The site on this TonB C-terminal domain-containing protein from Hymenobacter poses a mixed chemical problem. A binder must cover hydrophobic side chains on a helix and on strands, while accommodating the positive charges, amides and loop backbone around them. The binder here is a helical minibinder of 93 residues. None of these designs has been made or tested; their structures and binding outcomes are all computed.

Target sequence: MQRPVTLLFALLLAGAAHPARAQQTSSLAGTPDTDSAAPPAAEGSPAATDAKSPTLYYAADVMPSFPGGAPAQLAFLREKLHFPDEALRRGLSGKVLVQFIVDERGHLLDPKVVRGLGPDLDAEALRLVRIMPWWTPGLVGGQPVKVQMTLPIVFRALE

Starting binder: SELYELLEFFNLLYNILGQGLASYLFIDDEEDFEKTKESYKKMREEGKIEKLKELHRKGKFKEIYELLKEYSISEEQKEIFQILIDQIEENAQ

A model of the two together, with the target as the first chain:
């Protein structure tokens, strides 16, 4: 069972649709003054150089999220996670960080492990991301954008 | 009121990192949650919460990760923020 703080954090997520939050993020949508000709290096903004794709963001006014929010994401992981037998026998535990892009339609693109726990757990973490439903896309200025996400997948051998 | 302040801080972290990573780094373990509360109080006293909000408003994500790395509660957090910094630099090439 996850800690109660994780449930409290899920409740905070549910409040993210509140008008005050949307108002906050609209004031932080600083892309209108940073057209393609702007010097993005000075701001540390997403400066993705994908020649064929729109600007890649590292954060947004509204971040991408699993459909149904944190409770649904937790339920998905509890239902779908397969602890590899060899990793379980070896007592491997920890968190695998999977990085992927959530595009303007919520598609999860180019998943990769940026911090792993070995080939068995890394493969399972990638499998989980690949079978996820499409996410709710991130928004900047009310418009869907590509956002690079880093998601921890937790493996606990004693559970 | 301390609970409300903490919830507001976690909401800011969620907007910066996404729910999964923010939960993992700051509140997934009871020990990490208590250390996060102490780090939050230090950041607040030093005016860094307002700095974090300003950097987020300006879209200065490398600077955001550097600031969060400075107030990290563990070597693991420092490592993860460095990974994020490196990815921004790699993507800028």
């Amino acid at each position: 069972m996850q800690r109660p703080v994780t449930l409290l954090f899920a409740l905070l997520l549910a409040g993210a649709a509140h008008p005050a939050r949307a108002q906050q993020t609209s004031s932080l949508a600083g892309t209108p003054d940073t057209d393609s000709a702007a010097p993005p290096a000075a701001e540390g903004s997403p400066a993705a150089t994908d020649a064929k794709s729109p600007t890649l963001y590292y954060a947004a006014d509204v971040m991408p999220s699993f459909p149904g929010g944190a409770p649904a994401q937790l339920a998905f992981l509890r239902e779908k996670l397969h602890f590899p037998d060899e990793a379980l026998r070896r007592g491997l535990s920890g968190k695998v960080l999977v990085q992927f892009i959530v595009d303007e339609r919520g598609h999860l693109l180019d998943p990769k492990v940026v911090r792993g726990l070995g080939p068995d757990l890394d493969a399972e973490a990638l499998r989980l991301v690949r079978i996820m439903p499409w996410w709710t896309p991130g928004l900047v200025g009310g418009q869907p954008v590509k956002v690079q996400m880093t998601l921890p997948i937790v493996f606990r051998a004693l559970e | 009121s301390e609970l409300y302040e903490l919830l507001e801080f976690f909401n800011l972290l969620y907007n910066i990192l996404g729910q999964g990573l923010a939960s993992y780094l700051f509140i997934d373990d009871e020990e990490d949650f208590e250390k996060t509360k102490e780090s939050y109080k230090k950041m607040r006293e030093e005016g860094k919460i307002e700095k974090l909000k300003e950097l987020h408003r300006k879209g200065k994500f490398k600077e955001i990760y550097e600031l969060l790395k400075e107030y990290s509660i563990s070597e693991e957090q420092k490592e993860i923020f460095q990974i994020l910094i490196d990815q921004i630099e790699e993507n800028a090439q």

Each candidate is built on, and compared with, the best design so far, called the parent.

## Candidate 1: positions 7, 28 and 61

Three substitutions are made to the binder: leucine 7 to glutamine, aspartate 28 to glutamate and phenylalanine 61 to alanine. The predicted outcome for binding is a large improvement. In helix 1, Leu7 rests against target Leu8, whereas Gln7 only grazes target Leu12, Leu13 and Gly15. Loop residue 28 keeps its salt bridge to target Lys95. In helix 5, Ala61 retains the phenylalanine's contact with target Tyr58 but not with Ala59.

The binder also repositions, and its His56 gains a hydrogen bond to the backbone of target Ala60. No single substitution can be credited, and all three are carried forward.

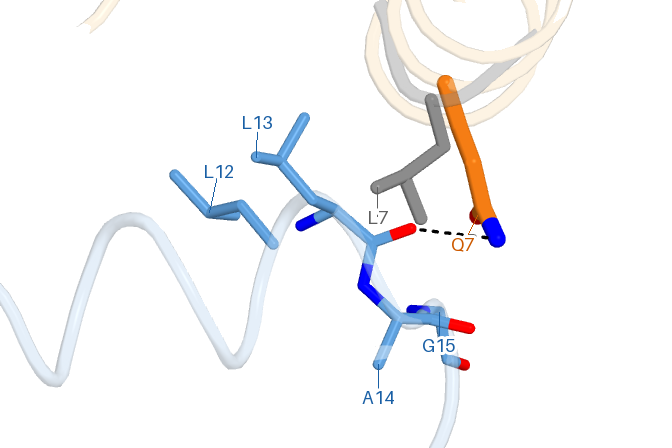
Leucine 7 to glutamine, with the old binder overlaid on the new pose: old side chain gray, new one orange, and target Leu12, Leu13, Ala14 and Gly15 blue. Each close-up shows one of several predicted models, with close polar atoms joined by dashes; some don't hold up in repeat predictions, and the text doesn't count them.

## Candidate 2: position 61

The alanine 61 to tyrosine variant's predicted affinity is lower than the parent's. Alanine touches only target Tyr58, while the ring also reaches Tyr57 and Ala59, and binder Tyr24 gains a hydrogen bond to target Arg115. These gains do not explain the decline, though a bulky ring may fit poorly against this target loop. Ala61 stays.

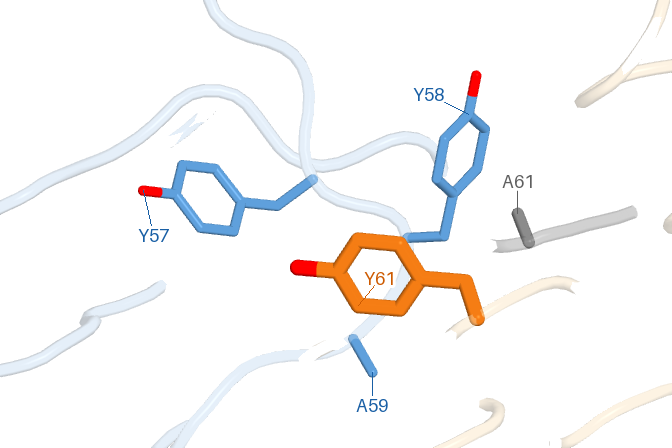
Alanine 61 to tyrosine, beside target Tyr57, Tyr58 and Ala59.

## Candidate 3: position 87

When introduced into helix 6, glutamine 87 to serine improves predicted binding. Glutamine lies against target Gln99 and hydrogen-bonds to target Lys112; serine hydrogen-bonds to target Gln99 and Gln148. The binder shifts, and its Tyr24 gains a hydrogen bond to target Arg115. A short hydroxyl side chain probably suits these strand amides better. Ser87 joins the parent.

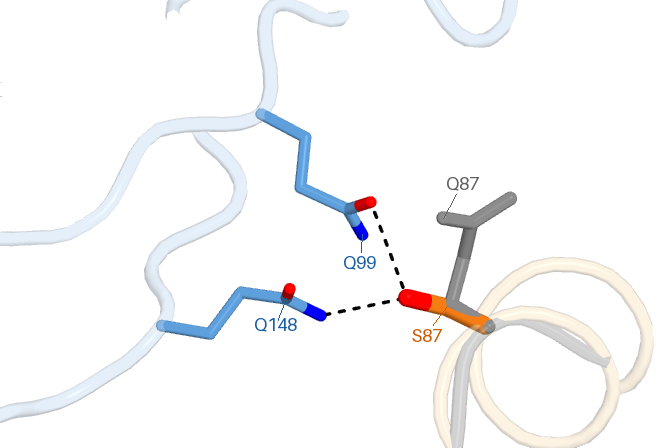
Glutamine 87 to serine, with target Gln99 and Gln148 and the old binder overlaid on the new pose.

## Candidate 4: position 7

Helix 1 receives a reversion, glutamine 7 to leucine. The predicted outcome is essentially no change. A glancing contact with target Ala16 gives way to equally faint ones with target Leu8 and Leu12 as the binder moves. Neither side chain seems buried enough for hydrophobicity to matter, and Gln7 stays.

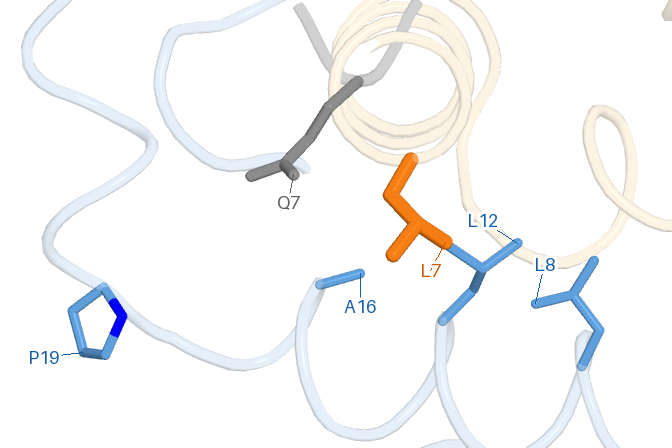
Glutamine 7 to leucine, near target Leu8, Leu12, Ala16 and Pro19.

## Candidate 5: position 30

The glutamate 30 to glutamine variant's computed affinity is about the same as the parent's. In helix 3, Glu30 leans on target Val5, while the neutral amide finds no lasting partner in the adjusted pose. Neither that contact nor the charge appears important. Glu30 is retained.

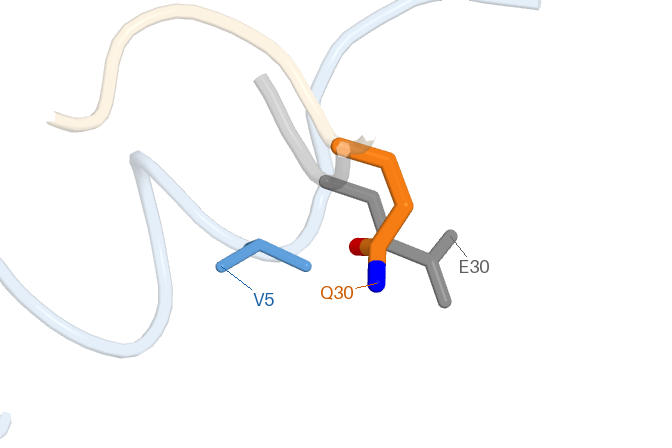
Glutamate 30 to glutamine, near target Val5.

## Candidate 6: position 33

Placed in helix 3, phenylalanine 33 to tyrosine has no clear effect on modelled binding. Both rings meet target Phe9, and tyrosine also reaches target Val5 as the binder resettles. The added hydroxyl seems tolerated without benefit, so Phe33 remains.

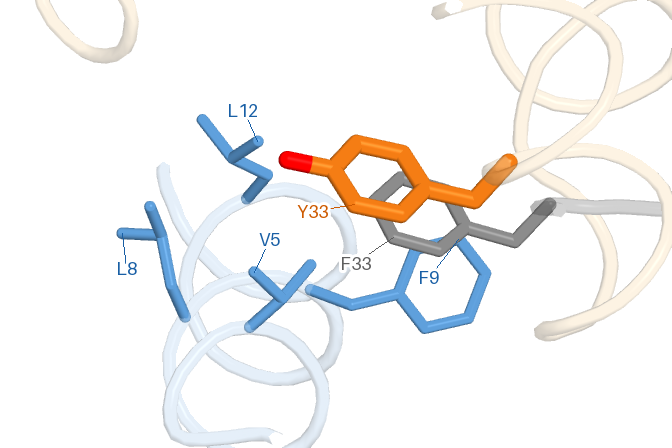
Phenylalanine 33 to tyrosine, with target Val5, Leu8, Phe9 and Leu12.

## Candidate 7: position 23

A substitution is made in helix 2: serine 23 to aspartate. The predicted outcome is an improvement. Serine has no consistent target contact, whereas aspartate sits against target Thr6 in a shifted pose. The larger polar side chain may help seat the target's N-terminal helix, although it forms no evident hydrogen bond or salt bridge. Asp23 is carried forward.

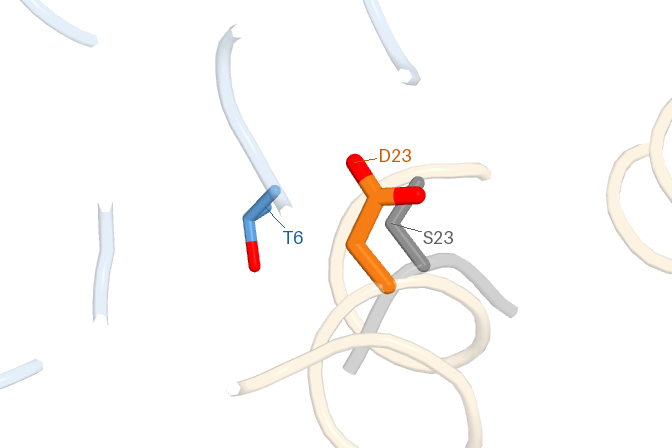
Serine 23 to aspartate, beside target Thr6.

## Candidate 8: position 90

The glutamate 90 to proline variant's expected affinity is lower than the parent's. Glu90, in helix 6, only brushes target Lys112, and proline has no stable contact. Next door, binder Asn91 loses its hydrogen bonds to target Tyr58 and Gln148. Proline lacks a backbone NH and probably distorts the helix end that positions Asn91. Glu90 stays.

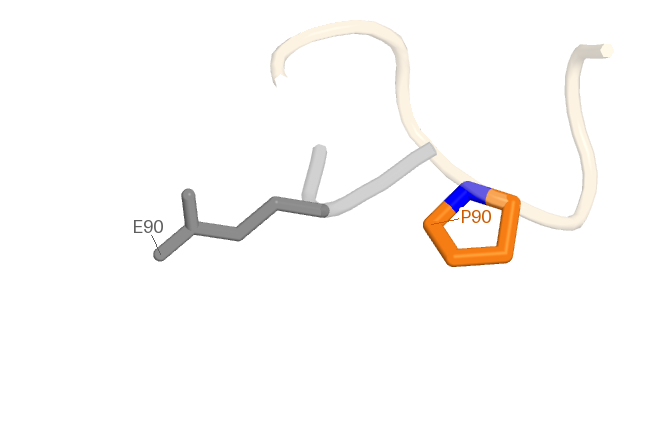
Glutamate 90 to proline, with the old binder overlaid on the new pose and no target residue near enough to draw.

## Candidate 9: positions 10, 27 and 30

Introduced together, phenylalanine 10 to lysine, isoleucine 27 to glutamate and glutamate 30 to phenylalanine impair predicted binding. In helix 1, Phe10 covers target Phe9 and Leu13, while lysine scarcely reaches Leu13. Loop residue Ile27 also presses on target Phe9, which glutamate merely skims. Residue 30 trades a faint contact with target Val5 for packing against target Arg3.

The binder moves, and its Tyr24 leaves target Leu97. Putting charges against a hydrophobic patch is a plausible cause, but the effects cannot be separated. None of the three is kept.

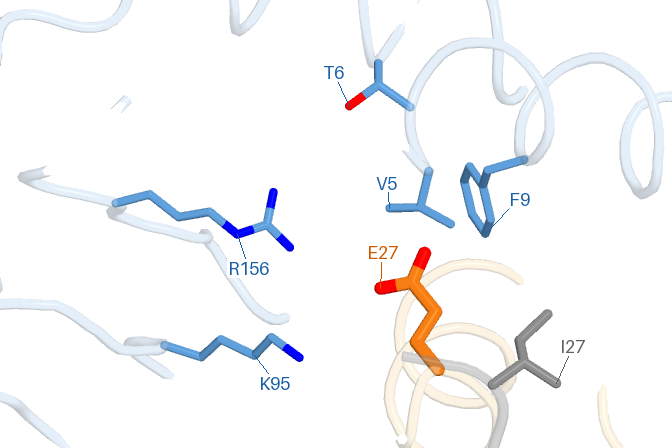
Isoleucine 27 to glutamate, with target Val5, Thr6, Phe9, Lys95 and Arg156.

## Candidate 10: position 7

The binder takes the substitution glutamine 7 to valine. The computed outcome is no appreciable change. In the current parent, Gln7 hydrogen-bonds to the backbone of target Leu12 and contacts target Leu13 and Ala16. Valine keeps only the Leu13 contact, suggesting that the others add little. Gln7 remains.

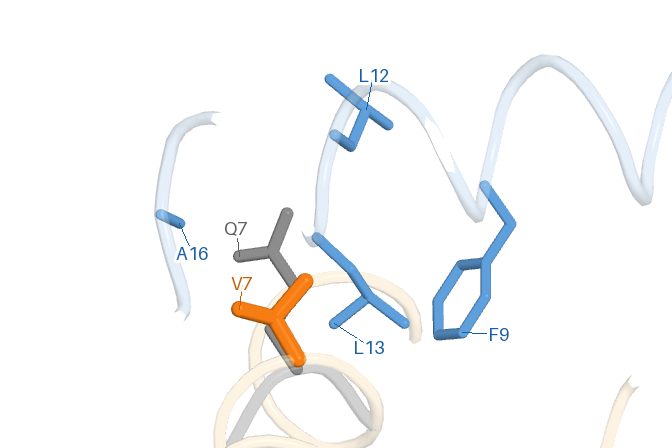
Glutamine 7 to valine, with target Phe9, Leu12, Leu13 and Ala16.

## Candidate 11: position 90

The glutamate 90 to phenylalanine variant's predicted affinity roughly matches the parent's. The pose changes and the light touch on target Lys112 disappears, with nothing lasting in its place. This suggests that proline's penalty comes from the backbone rather than the missing charge. The parent is unchanged.

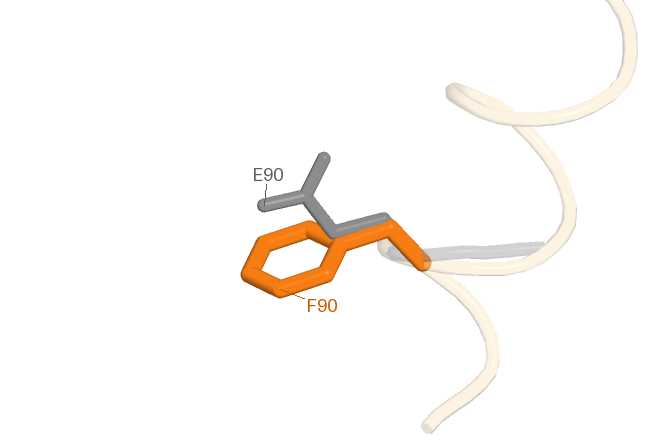
Glutamate 90 to phenylalanine, with the old binder overlaid on the new pose and no target residue within drawing range.

## Candidate 12: positions 23, 24 and 79

In combination, aspartate 23 to valine, tyrosine 24 to phenylalanine and glutamate 79 to valine weaken modelled binding. In helix 2, Val23 loses target Thr6, and Phe24 keeps target Lys95 and Pro152 but loses Leu97 and the hydrogen bond to Arg115. In helix 6, Val79 cannot form glutamate's salt bridge to that same arginine.

The binder shifts, and a new salt bridge from its Glu28 to target Arg156 does not compensate. Removing polar partners from target Arg115 may be costly, though no substitution is isolated here. All three are dropped.

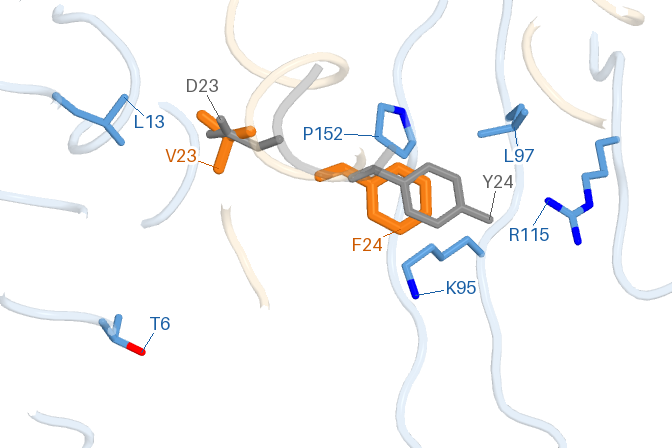
Tyrosine 24 to phenylalanine and aspartate 23 to valine, with target Thr6, Leu13, Lys95, Leu97, Arg115 and Pro152.

## Candidate 13: position 88

A side chain in helix 6 is shortened: isoleucine 88 to valine. The predicted outcome is little or no change. Both residues nestle against target Tyr58. The binder moves and its Tyr65 loses a hydrogen bond to that residue's backbone; the contacts do not explain why this carries no apparent cost. Ile88 stays.

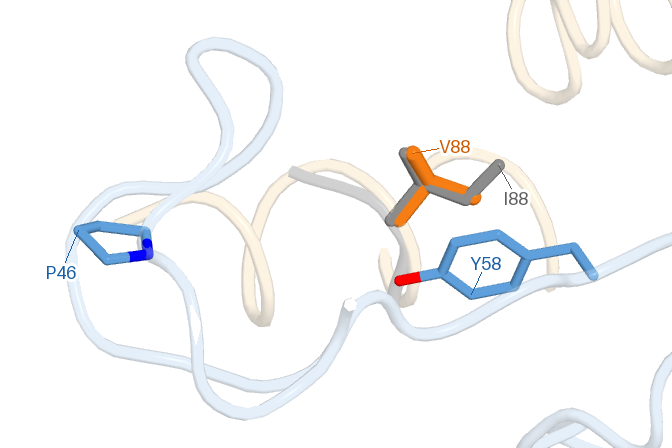
Isoleucine 88 to valine, with target Pro46 and Tyr58.

## Candidate 14: position 18

The glycine 18 to phenylalanine variant's computed affinity falls below the parent's. Gly18, in a loop, lightly touches target Met63 and Met149, while the ring packs against target Trp135, Met149 and Leu151. Despite that added packing, the loop may need glycine's small size or backbone freedom. Gly18 is retained.

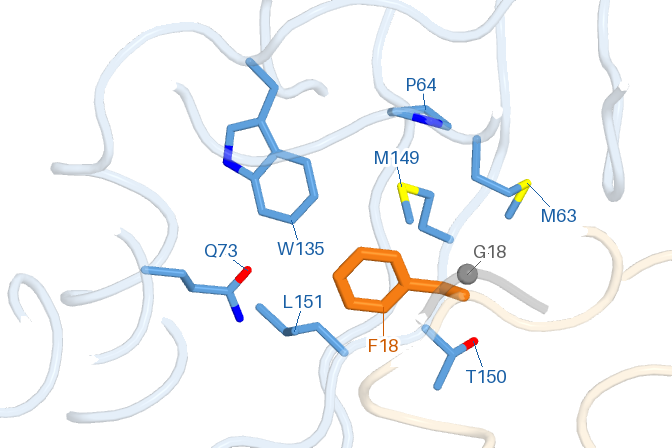
Glycine 18 to phenylalanine, among target residues including Met63, Trp135, Met149 and Leu151.

## Candidate 15: position 65

When introduced into helix 5, tyrosine 65 to glutamine impairs predicted binding. Tyrosine hydrogen-bonds to the backbone of target Tyr58, while glutamine makes no persistent contact. Candidate 13 loses this bond without penalty, so the ring's bulk or rigidity may also matter. Tyr65 stays.

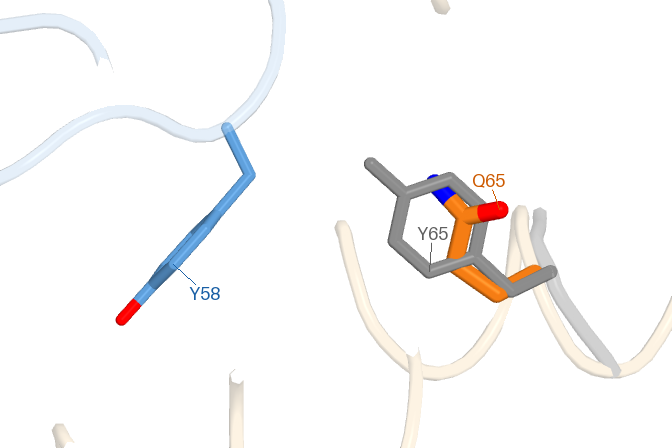
Tyrosine 65 to glutamine, near target Tyr58.

## Candidate 16: position 10

Helix 1 takes the substitution phenylalanine 10 to serine. The predicted outcome is a decline. Serine still meets target Leu13 but loses target Phe9, and the binder shifts. This points to a need for a large hydrophobic side chain, consistent with the lysine variant in candidate 9. Phe10 remains.

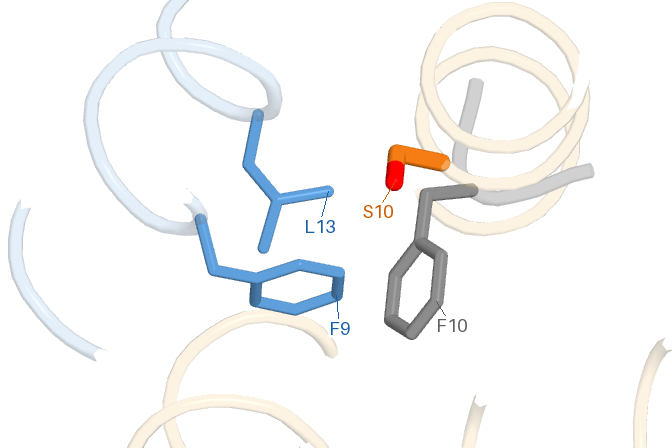
Phenylalanine 10 to serine, with target Phe9 and Leu13.

## Candidate 17: position 90

The glutamate 90 to tryptophan variant's expected affinity is about level with the parent's. Although the pose alters, tryptophan only grazes target Lys112, as glutamate does. The position seems peripheral, accepting varied side chains provided the helix holds. Glu90 is kept.

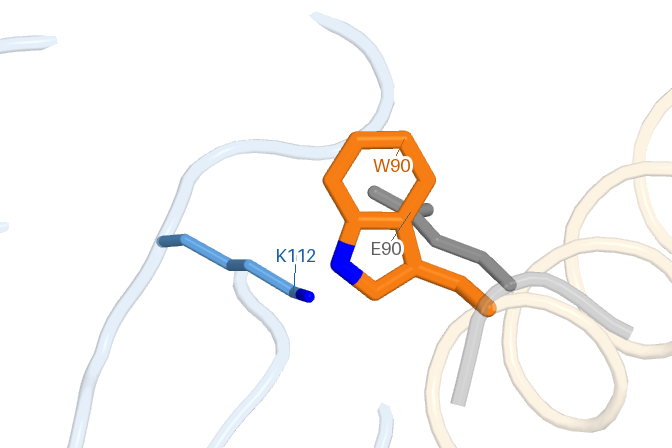
Glutamate 90 to tryptophan, near target Lys112.

## The resulting design

The best design overall is candidate 7, which is predicted to bind far better than the start. It differs from the start by Gln7, Asp23, Glu28, Ala61 and Ser87, and its interface is modelled with confidence.

Final binder: SELYELQEFFNLLYNILGQGLADYLFIEDEEDFEKTKESYKKMREEGKIEKLKELHRKGKAKEIYELLKEYSISEEQKEIFQILIDSIEENAQ

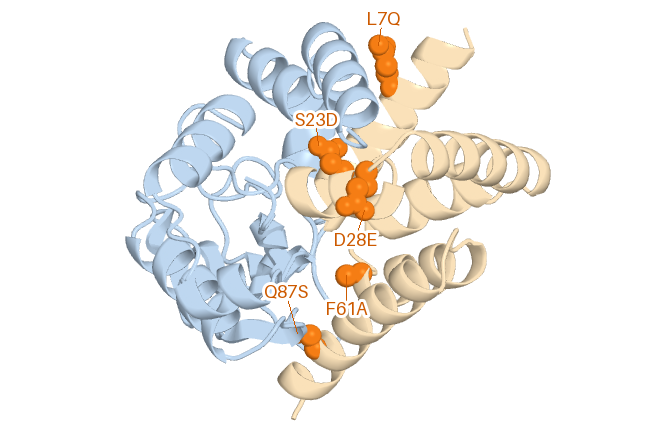
The whole final complex, with the target pale blue, the binder pale orange and the side chains that differ from the start as orange spheres.

## What this target wants

The predictions favor hydrophobic cover for target Phe9 and Leu13, supplied by binder Phe10 along with Tyr14, Ile27 and Phe33. On the strands, binder Leu21, Tyr24, Ile80 and Ile83 provide packing. Target Lys95 pairs with binder Glu28, and target Arg115 with binder Glu76, Glu79 and the Tyr24 hydroxyl, although none of these strand contacts is probed alone.

Single substitutions in the binder favor aspartate at 23, serine at 87, tyrosine at 65 and small residues at 18 and 61. Positions 7, 30, 88 and 90 allow some variation. The predictions argue against proline at 90, bulky rings at 18 or 61 and a small polar residue at 10. Less certainly, they discourage placing charges against target Phe9 or stripping polar partners from target Arg115.